A binder for the SufE protein from Thiocystis has to cover a mostly helical surface where leucine, isoleucine and aromatic side chains lie among acids, amides and an arginine. The chemical problem is to bury the nonpolar groups without leaving their polar neighbours stripped of water and unpaired. All structures and binding effects described here are computed, not measured, and may be mistaken.

The target sequence is: MRHDDIQEIIDNFELLGDWDQRYQYLVELGERMPRMPVEDKTDANRVMECMSLVHVAAHPDPDRRGHLFYTGDCDTAIIKGVVALLVELFSGKTPADIESLDVDDLFKGLRLEEHLSPNRHVGVYAIVNKMKRQAQG

The starting binder, a nanobody, is: QVQLQESGGGLVQPGGSLRLSCAASGSVFLIILMGWYRQVPGKERELVATILVTGSTKFADSARGRFTISRGNAKNTVYLQMNNLKPEDTAVYYCWSKTLGSSSGETWGQGTQVTVSS

The two are predicted to dock like this:
Amino acid sequence: MRHDDIQEIIDNFELLGDWDQRYQYLVELGERMPRMPVEDKTDANRVMECMSLVHVAAHPDPDRRGHLFYTGDCDTAIIKGVVALLVELFSGKTPADIESLDVDDLFKGLRLEEHLSPNRHVGVYAIVNKMKRQAQG
Amino acid sequence: QVQLQESGGGLVQPGGSLRLSCAASGSVFLIILMGWYRQVPGKERELVATILVTGSTKFADSARGRFTISRGNAKNTVYLQMNNLKPEDTAVYYCWSKTLGSSSGETWGQGTQVTVSS
Repeated sequence: MRHDDIQEIIDNFELLGDWDQRYQYLVELGERMPRMPVEDKTDANRVMECMSLVHVAAHPDPDRRGHLFYTGDCDTAIIKGVVALLVELFSGKTPADIESLDVDDLFKGLRLEEHLSPNRHVGVYAIVNKMKRQAQG
Repeated sequence: QVQLQESGGGLVQPGGSLRLSCAASGSVFLIILMGWYRQVPGKERELVATILVTGSTKFADSARGRFTISRGNAKNTVYLQMNNLKPEDTAVYYCWSKTLGSSSGETWGQGTQVTVSS
């Protein structure tokens, strides 16, 4: 059974229609994402497998004990949009919930492989793996 | 969370025009779609028009050709321009939004009354 949050994201992207609309939405989502604090932009938080400059960081959620929230940034527009999507999906969850997220199912539902270069496609999975490792401590 | 605030409703004669406004506040960066529904007492809410954050629009048949929907720039404001109004357009008009995220993400405004009467 698909995770309810993953299904909701896929359904919302279907409202957008074709890839040009989805691309534009991802770019705008990244542009409007809350700014990552500069103190989070460390080498430890960098996704070294990406050709783009990508940072992601996990934090204890101040409102929900045992839950995490994420910050992120990227210097390229479309990947920044993917980071924003992942930050929204992962935030507010426990480490166990994050580990169980089938993000491959999400990316296949969005059909990212058909529309990202091979390097970018590999890079977005590296971002997911980094975020899951950060949840494990 | 997103909050929606409508304005611009009122009483107008048949053939007249009104412009409704909806301002979104809160976690507005998650909005993917905004729009307008309307409700006549005793009936279900019905779609009037929607606009994607990217600018594409859709209209109900009853609104096509008479109504336009547009998005304000940085303020996440949506406008419904209603022209050539008819008595059957009398209803409470609700702003509506759908957000991307972990919740099912529909938010409704409080509604604004539009009355078309001579």

Residues are numbered sequentially along each chain, not by an antibody scheme. Every mutant derives from the best design so far and is compared with it.

The binder bearing leucine in place of Phe29 (CDR1) and arginine in place of Ser103 (CDR3) is predicted to engage the target less tightly. Phe29 rests against the target's Leu29, Arg32, Met33 and Pro34, whereas Ser103 only grazes its Glu8. The mutant cannot be placed reliably, so neither replacement can be singled out.

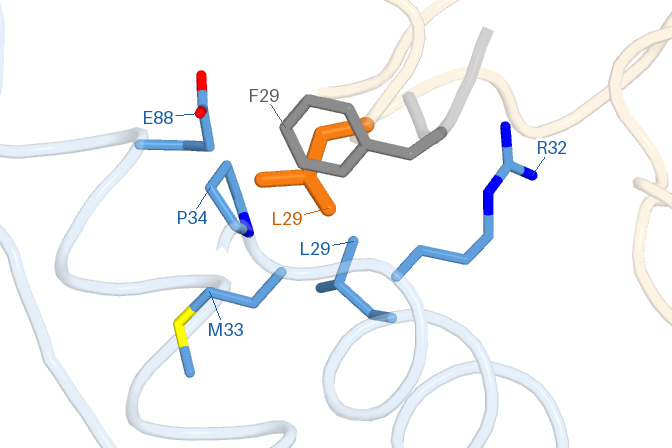
Leucine in place of Phe29 near target Leu29, Arg32, Met33 and Pro34, with the old side chain gray, the new orange and the target blue. Here and below, any dashes link polar atoms that lie close in one sampled model; the discussion ignores those that don't recur across predictions.

Introducing aspartate in place of Val53 (CDR2) and histidine in place of Ser102 (CDR3) lowers the predicted affinity. Val53 lies against the target's Tyr25, and Ser102 skirts its Asp5, Glu8, Glu88 and Lys93. No dependable pose emerges, but a carboxylate plausibly suits the aromatic ring less than valine does.

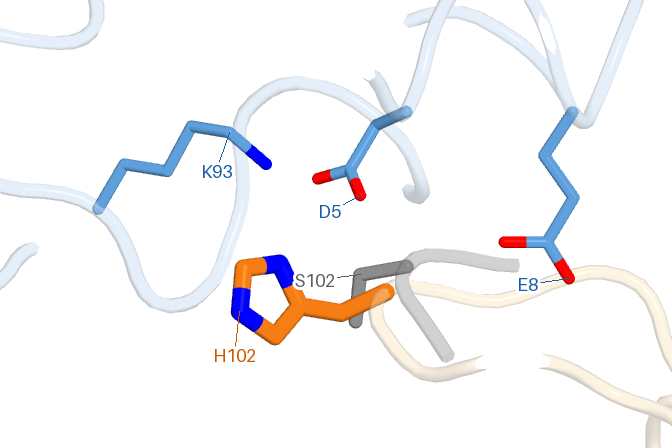
Histidine in place of Ser102, with target Asp5, Glu8 and Lys93.

Next to the best design so far, the mutant with methionine in place of Ile31 and glutamate in place of Ile32, both in CDR1, is expected to bind worse. Ile31 scarcely reaches the target's Tyr25, but Ile32 nestles among its Asn12, Leu16 and Tyr25. Burying a charge there may be costly, although the new pose is uncertain.

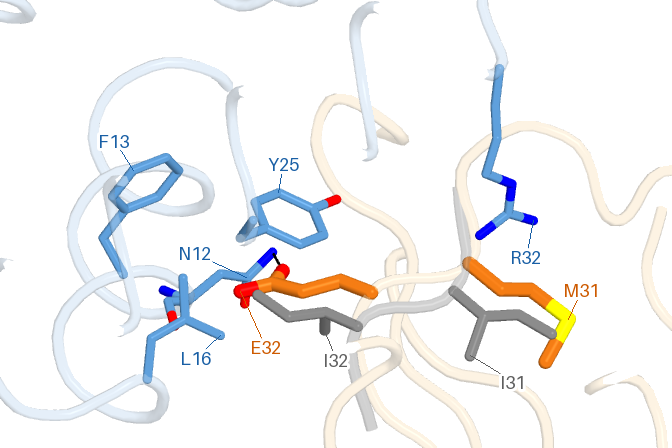
Methionine in place of Ile31 and glutamate in place of Ile32, with target Asn12, Leu16 and Tyr25.

Valine in place of Ile31, together with asparagine in place of Ser104 (CDR3), seems unfavorable to predicted binding. The original residues merely brush the target's Tyr25 and Glu8, respectively, and the mutant has no trustworthy pose. The contacts do not explain this result.

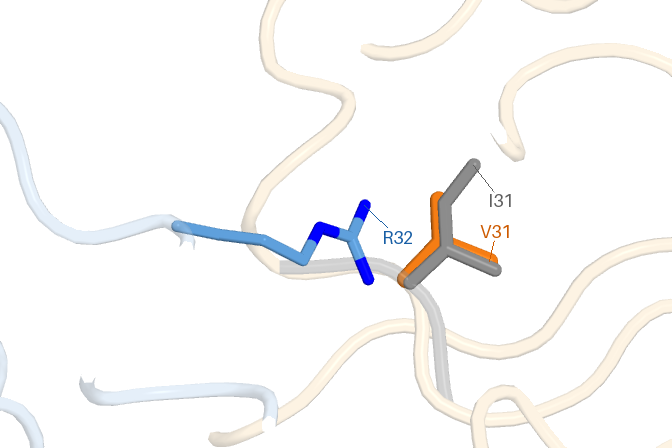
Valine in place of Ile31, with target Arg32.

The binder bearing valine in place of Thr54 (CDR2) and phenylalanine in place of Gly101 (CDR3) is predicted to engage the target more tightly. Valine gives up threonine's hydrogen bond to the target's Gln21 but packs against Gln21, Gln24 and Tyr25, while the binder's Ser56 takes over the bond. Where glycine hardly met the target, phenylalanine covers its Asp5, Ile9, Glu88 and Leu89, and the backbone of the binder's Leu100 gains a hydrogen bond to target Asn12. The added nonpolar burial probably helps, and both replacements are carried forward.

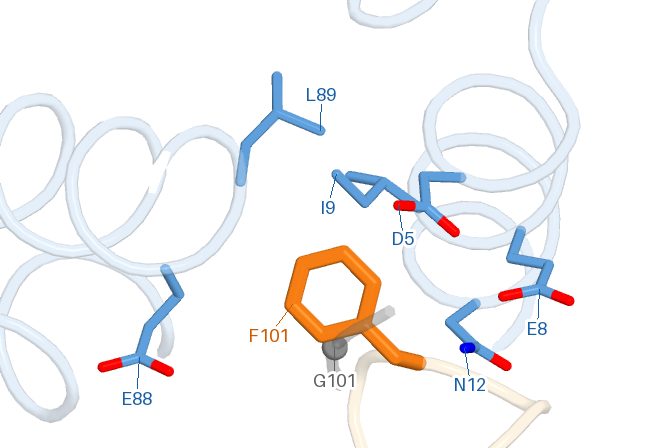
Phenylalanine in place of Gly101, with target Asp5, Ile9, Glu88 and Leu89.

Introducing glycine in place of Ser102 and serine in place of Gly105, both in CDR3, raises the predicted affinity. Glycine preserves the backbone hydrogen bond that Ser102 now makes to the target's Glu8. Ser105 adds a hydrogen bond to that glutamate from a previously idle position, and the binder's Phe101 settles against it too. The loop may thus accommodate the acid better, and both replacements are kept.

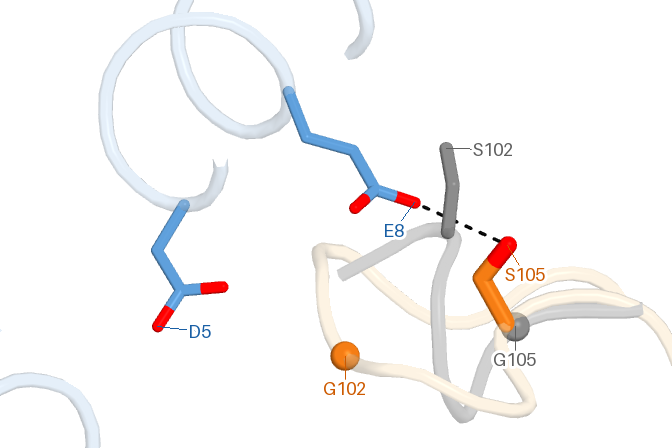
Glycine in place of Ser102 and serine in place of Gly105, with target Asp5 and Glu8 and the old binder laid onto the new pose.

Next to the best design so far, the mutant with glutamate in place of both Leu30 (CDR1) and Leu100 (CDR3) is expected to bind far worse. Leu30 lies against the target's Glu88, with a backbone hydrogen bond to its Tyr25, and Leu100 sits among its Ile9, Phe13 and Tyr25. The mutant's pose is unresolved, but one carboxylate would presumably face another acid and the other a hydrophobic patch.

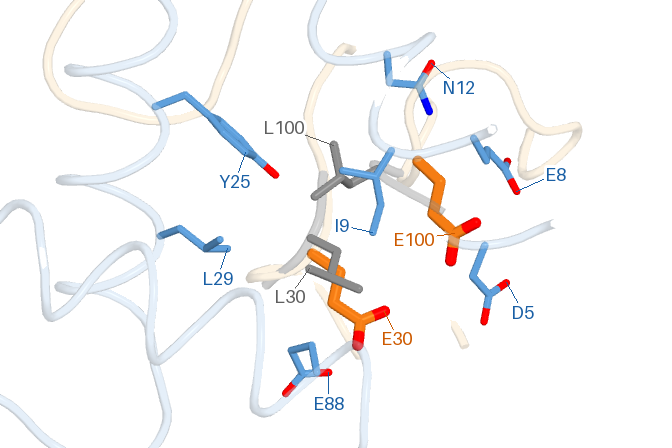
Glutamate in place of Leu30 and Leu100, laid onto the earlier pose, with target Ile9, Tyr25 and Glu88.

Tryptophan in place of Ile31, with histidine in place of Leu100, appears strongly unfavorable to predicted binding. Again no reliable pose is found. The patch around the target's Ile9 and Phe13 may reject polar histidine, as it may glutamate, though the bulky tryptophan could also contribute.

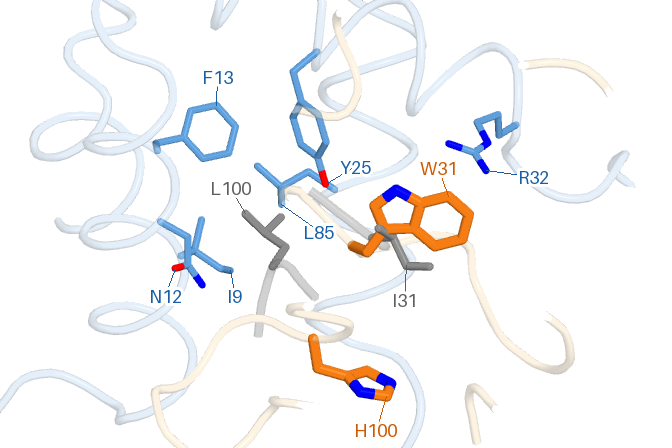
Tryptophan in place of Ile31 and histidine in place of Leu100, laid onto the earlier pose, with target Ile9, Phe13, Tyr25 and Arg32.

The binder bearing alanine in place of Phe101 and serine in place of Gly102 is predicted to engage the target far less tightly. Of the target surface that the ring covered, alanine reaches only Ile9, and the backbone bond from position 102 to target Glu8 disappears. Serine was compatible with that bond earlier, so losing the ring is the likelier cause.

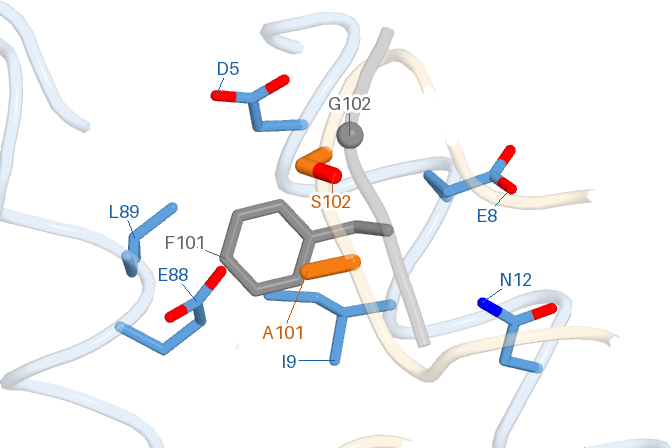
Alanine in place of Phe101 and serine in place of Gly102, with target Glu8, Ile9, Glu88 and Leu89.

Introducing leucine in place of both Phe29 and Ile31 raises the predicted affinity. The binder's Leu29 relinquishes the target's Met33 and Pro34, stays against its Leu29, Arg32 and Glu88, and gains a backbone hydrogen bond to Arg32. Leu31 remains peripheral. Leucine at position 29 also appeared in the first mutant, so its effect may depend on the accompanying changes. Both replacements are retained.

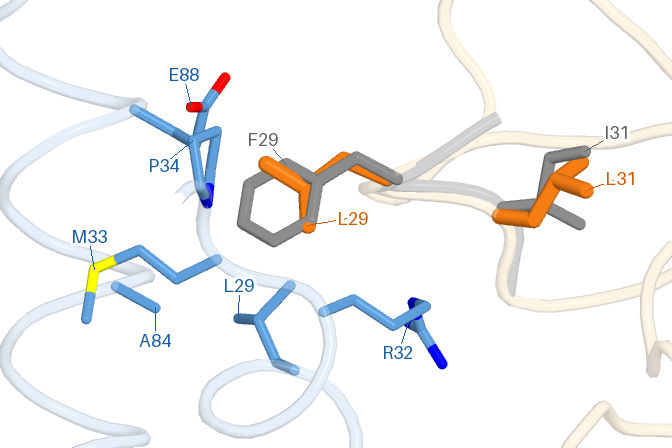
Leucine in place of Phe29 and Ile31, with target Leu29, Arg32, Met33, Pro34 and Glu88.

Next to the best design so far, the mutant with aspartate in place of Ile32 and tyrosine in place of Leu52 (CDR2) is expected to bind far worse. Both original side chains touch the target's Leu16. The new arrangement is uncertain, but an acid at position 32 again accompanies a loss, consistent with a preference for hydrocarbon there.

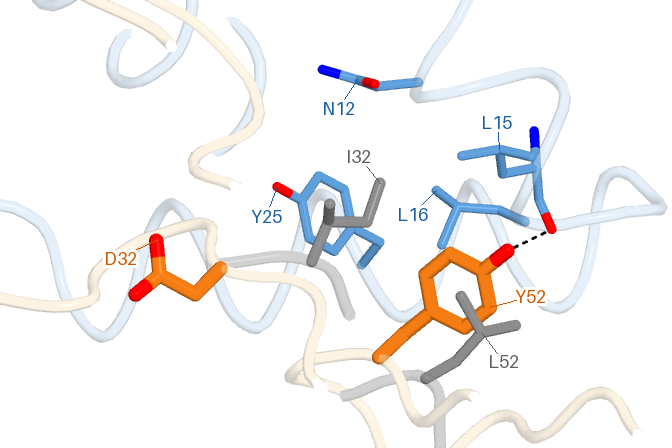
Aspartate in place of Ile32 and tyrosine in place of Leu52, with target Asn12, Leu16 and Tyr25.

Leucine in place of Thr99 (CDR3), with tyrosine in place of Gly102, seems highly unfavorable to predicted binding. The original residues hydrogen-bond through their backbones to the target's Asn12 and Glu8, respectively. Larger side chains might distort this loop, although no credible pose is available to show it.

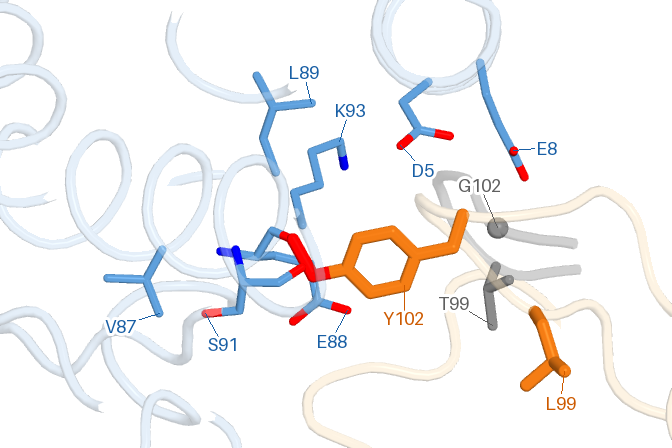
Leucine in place of Thr99 and tyrosine in place of Gly102, with target Asp5, Glu8, Glu88 and Lys93.

The binder bearing tyrosine in place of Leu52 and aspartate in place of Thr99 is predicted to engage the target far less tightly. It cannot be positioned with confidence. Tyrosine may fit poorly against the target's Leu16, or losing threonine may unsettle the backbone beside its Asn12.

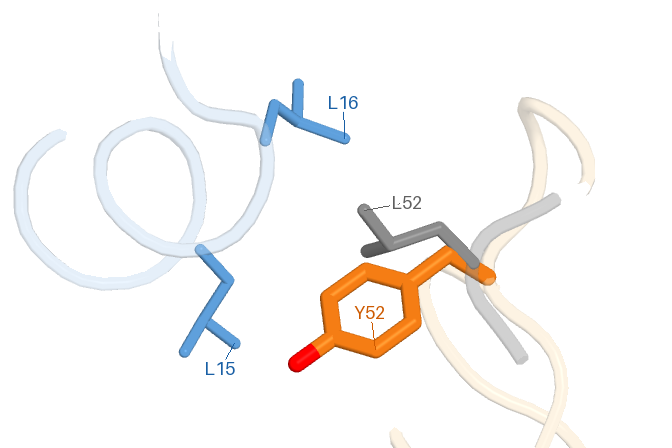
Tyrosine in place of Leu52, with target Leu15 and Leu16.

Introducing asparagine in place of Lys58 (CDR2) and isoleucine in place of Phe101 sharply lowers the predicted affinity. Position 58 makes no lasting contact in either form. Isoleucine keeps most of the ring's partners but loses the target's Glu8, while in CDR1 the binder's Leu29 loses packing and Leu30 its backbone bond to target Tyr25. A flat ring may therefore help seat the whole binder.

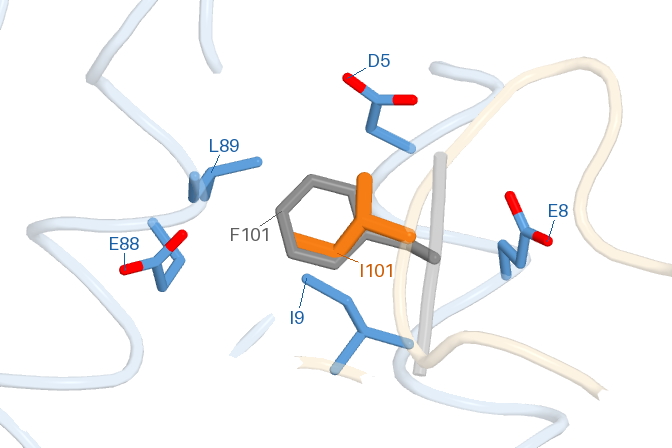
Isoleucine in place of Phe101, with target Asp5, Glu8, Ile9, Glu88 and Leu89.

Next to the best design so far, the mutant with tryptophan in place of Leu52 and tyrosine in place of Ser56, both in CDR2, is expected to bind worse. Tryptophan reaches the target's Leu15 as well as Leu16, while tyrosine loses serine's by now marginal contact with its Gln21. These contacts do not readily account for the decline.

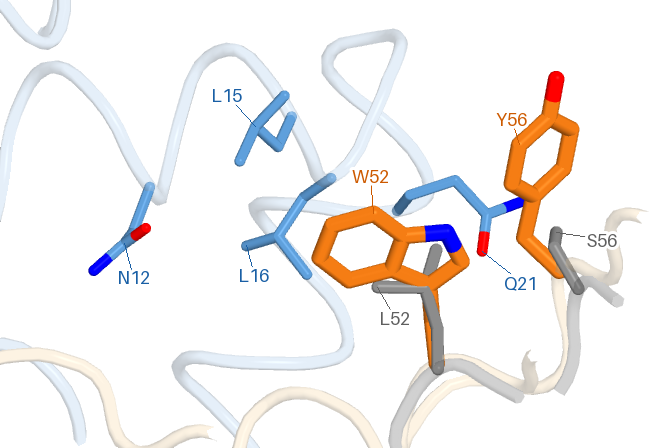
Tryptophan in place of Leu52 and tyrosine in place of Ser56, with target Leu15, Leu16 and Gln21.

The best design overall carries Leu29, Leu31, Val54, Phe101, Gly102 and Ser105. It is predicted to bind far better than the starting nanobody, through a confidently modelled interface.

Its sequence is: QVQLQESGGGLVQPGGSLRLSCAASGSVLLLILMGWYRQVPGKERELVATILVVGSTKFADSARGRFTISRGNAKNTVYLQMNNLKPEDTAVYYCWSKTLFGSSSETWGQGTQVTVSS

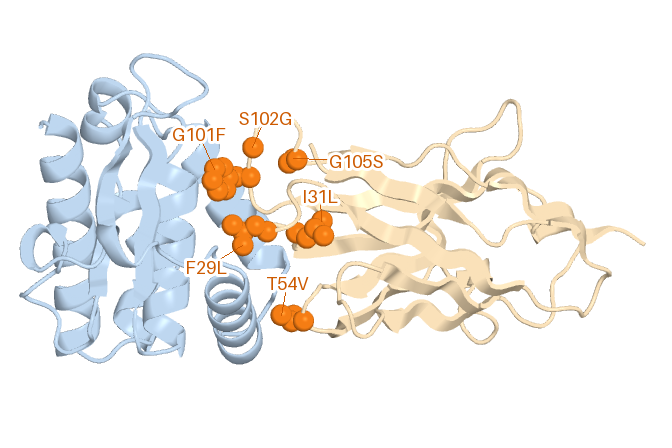
The final complex, with the target pale blue, the binder pale orange and the side chains that differ from the start as orange spheres.

The predictions favor a nonpolar CDR3 core, with leucine at position 100 against the target's Ile9, Phe13 and Tyr25, and phenylalanine at 101 over its Ile9 and Leu89. Around this core they favor hydrogen bonds, from the backbones of Thr99 and Leu100 to target Asn12, and from the Gly102 backbone and Ser105 to target Glu8. Aliphatic residues at binder positions 29, 30, 32 and 52 to 54 complete the interface, along the target's Leu16, Tyr25, Leu29 and Arg32.

The predictions disfavor acids at binder positions 30, 32, 53 and 100, histidine at 100, aromatic rings at 52 and 102, and the loss of Thr99 or Phe101. Because the replacements always come in pairs, each of these preferences remains an inference.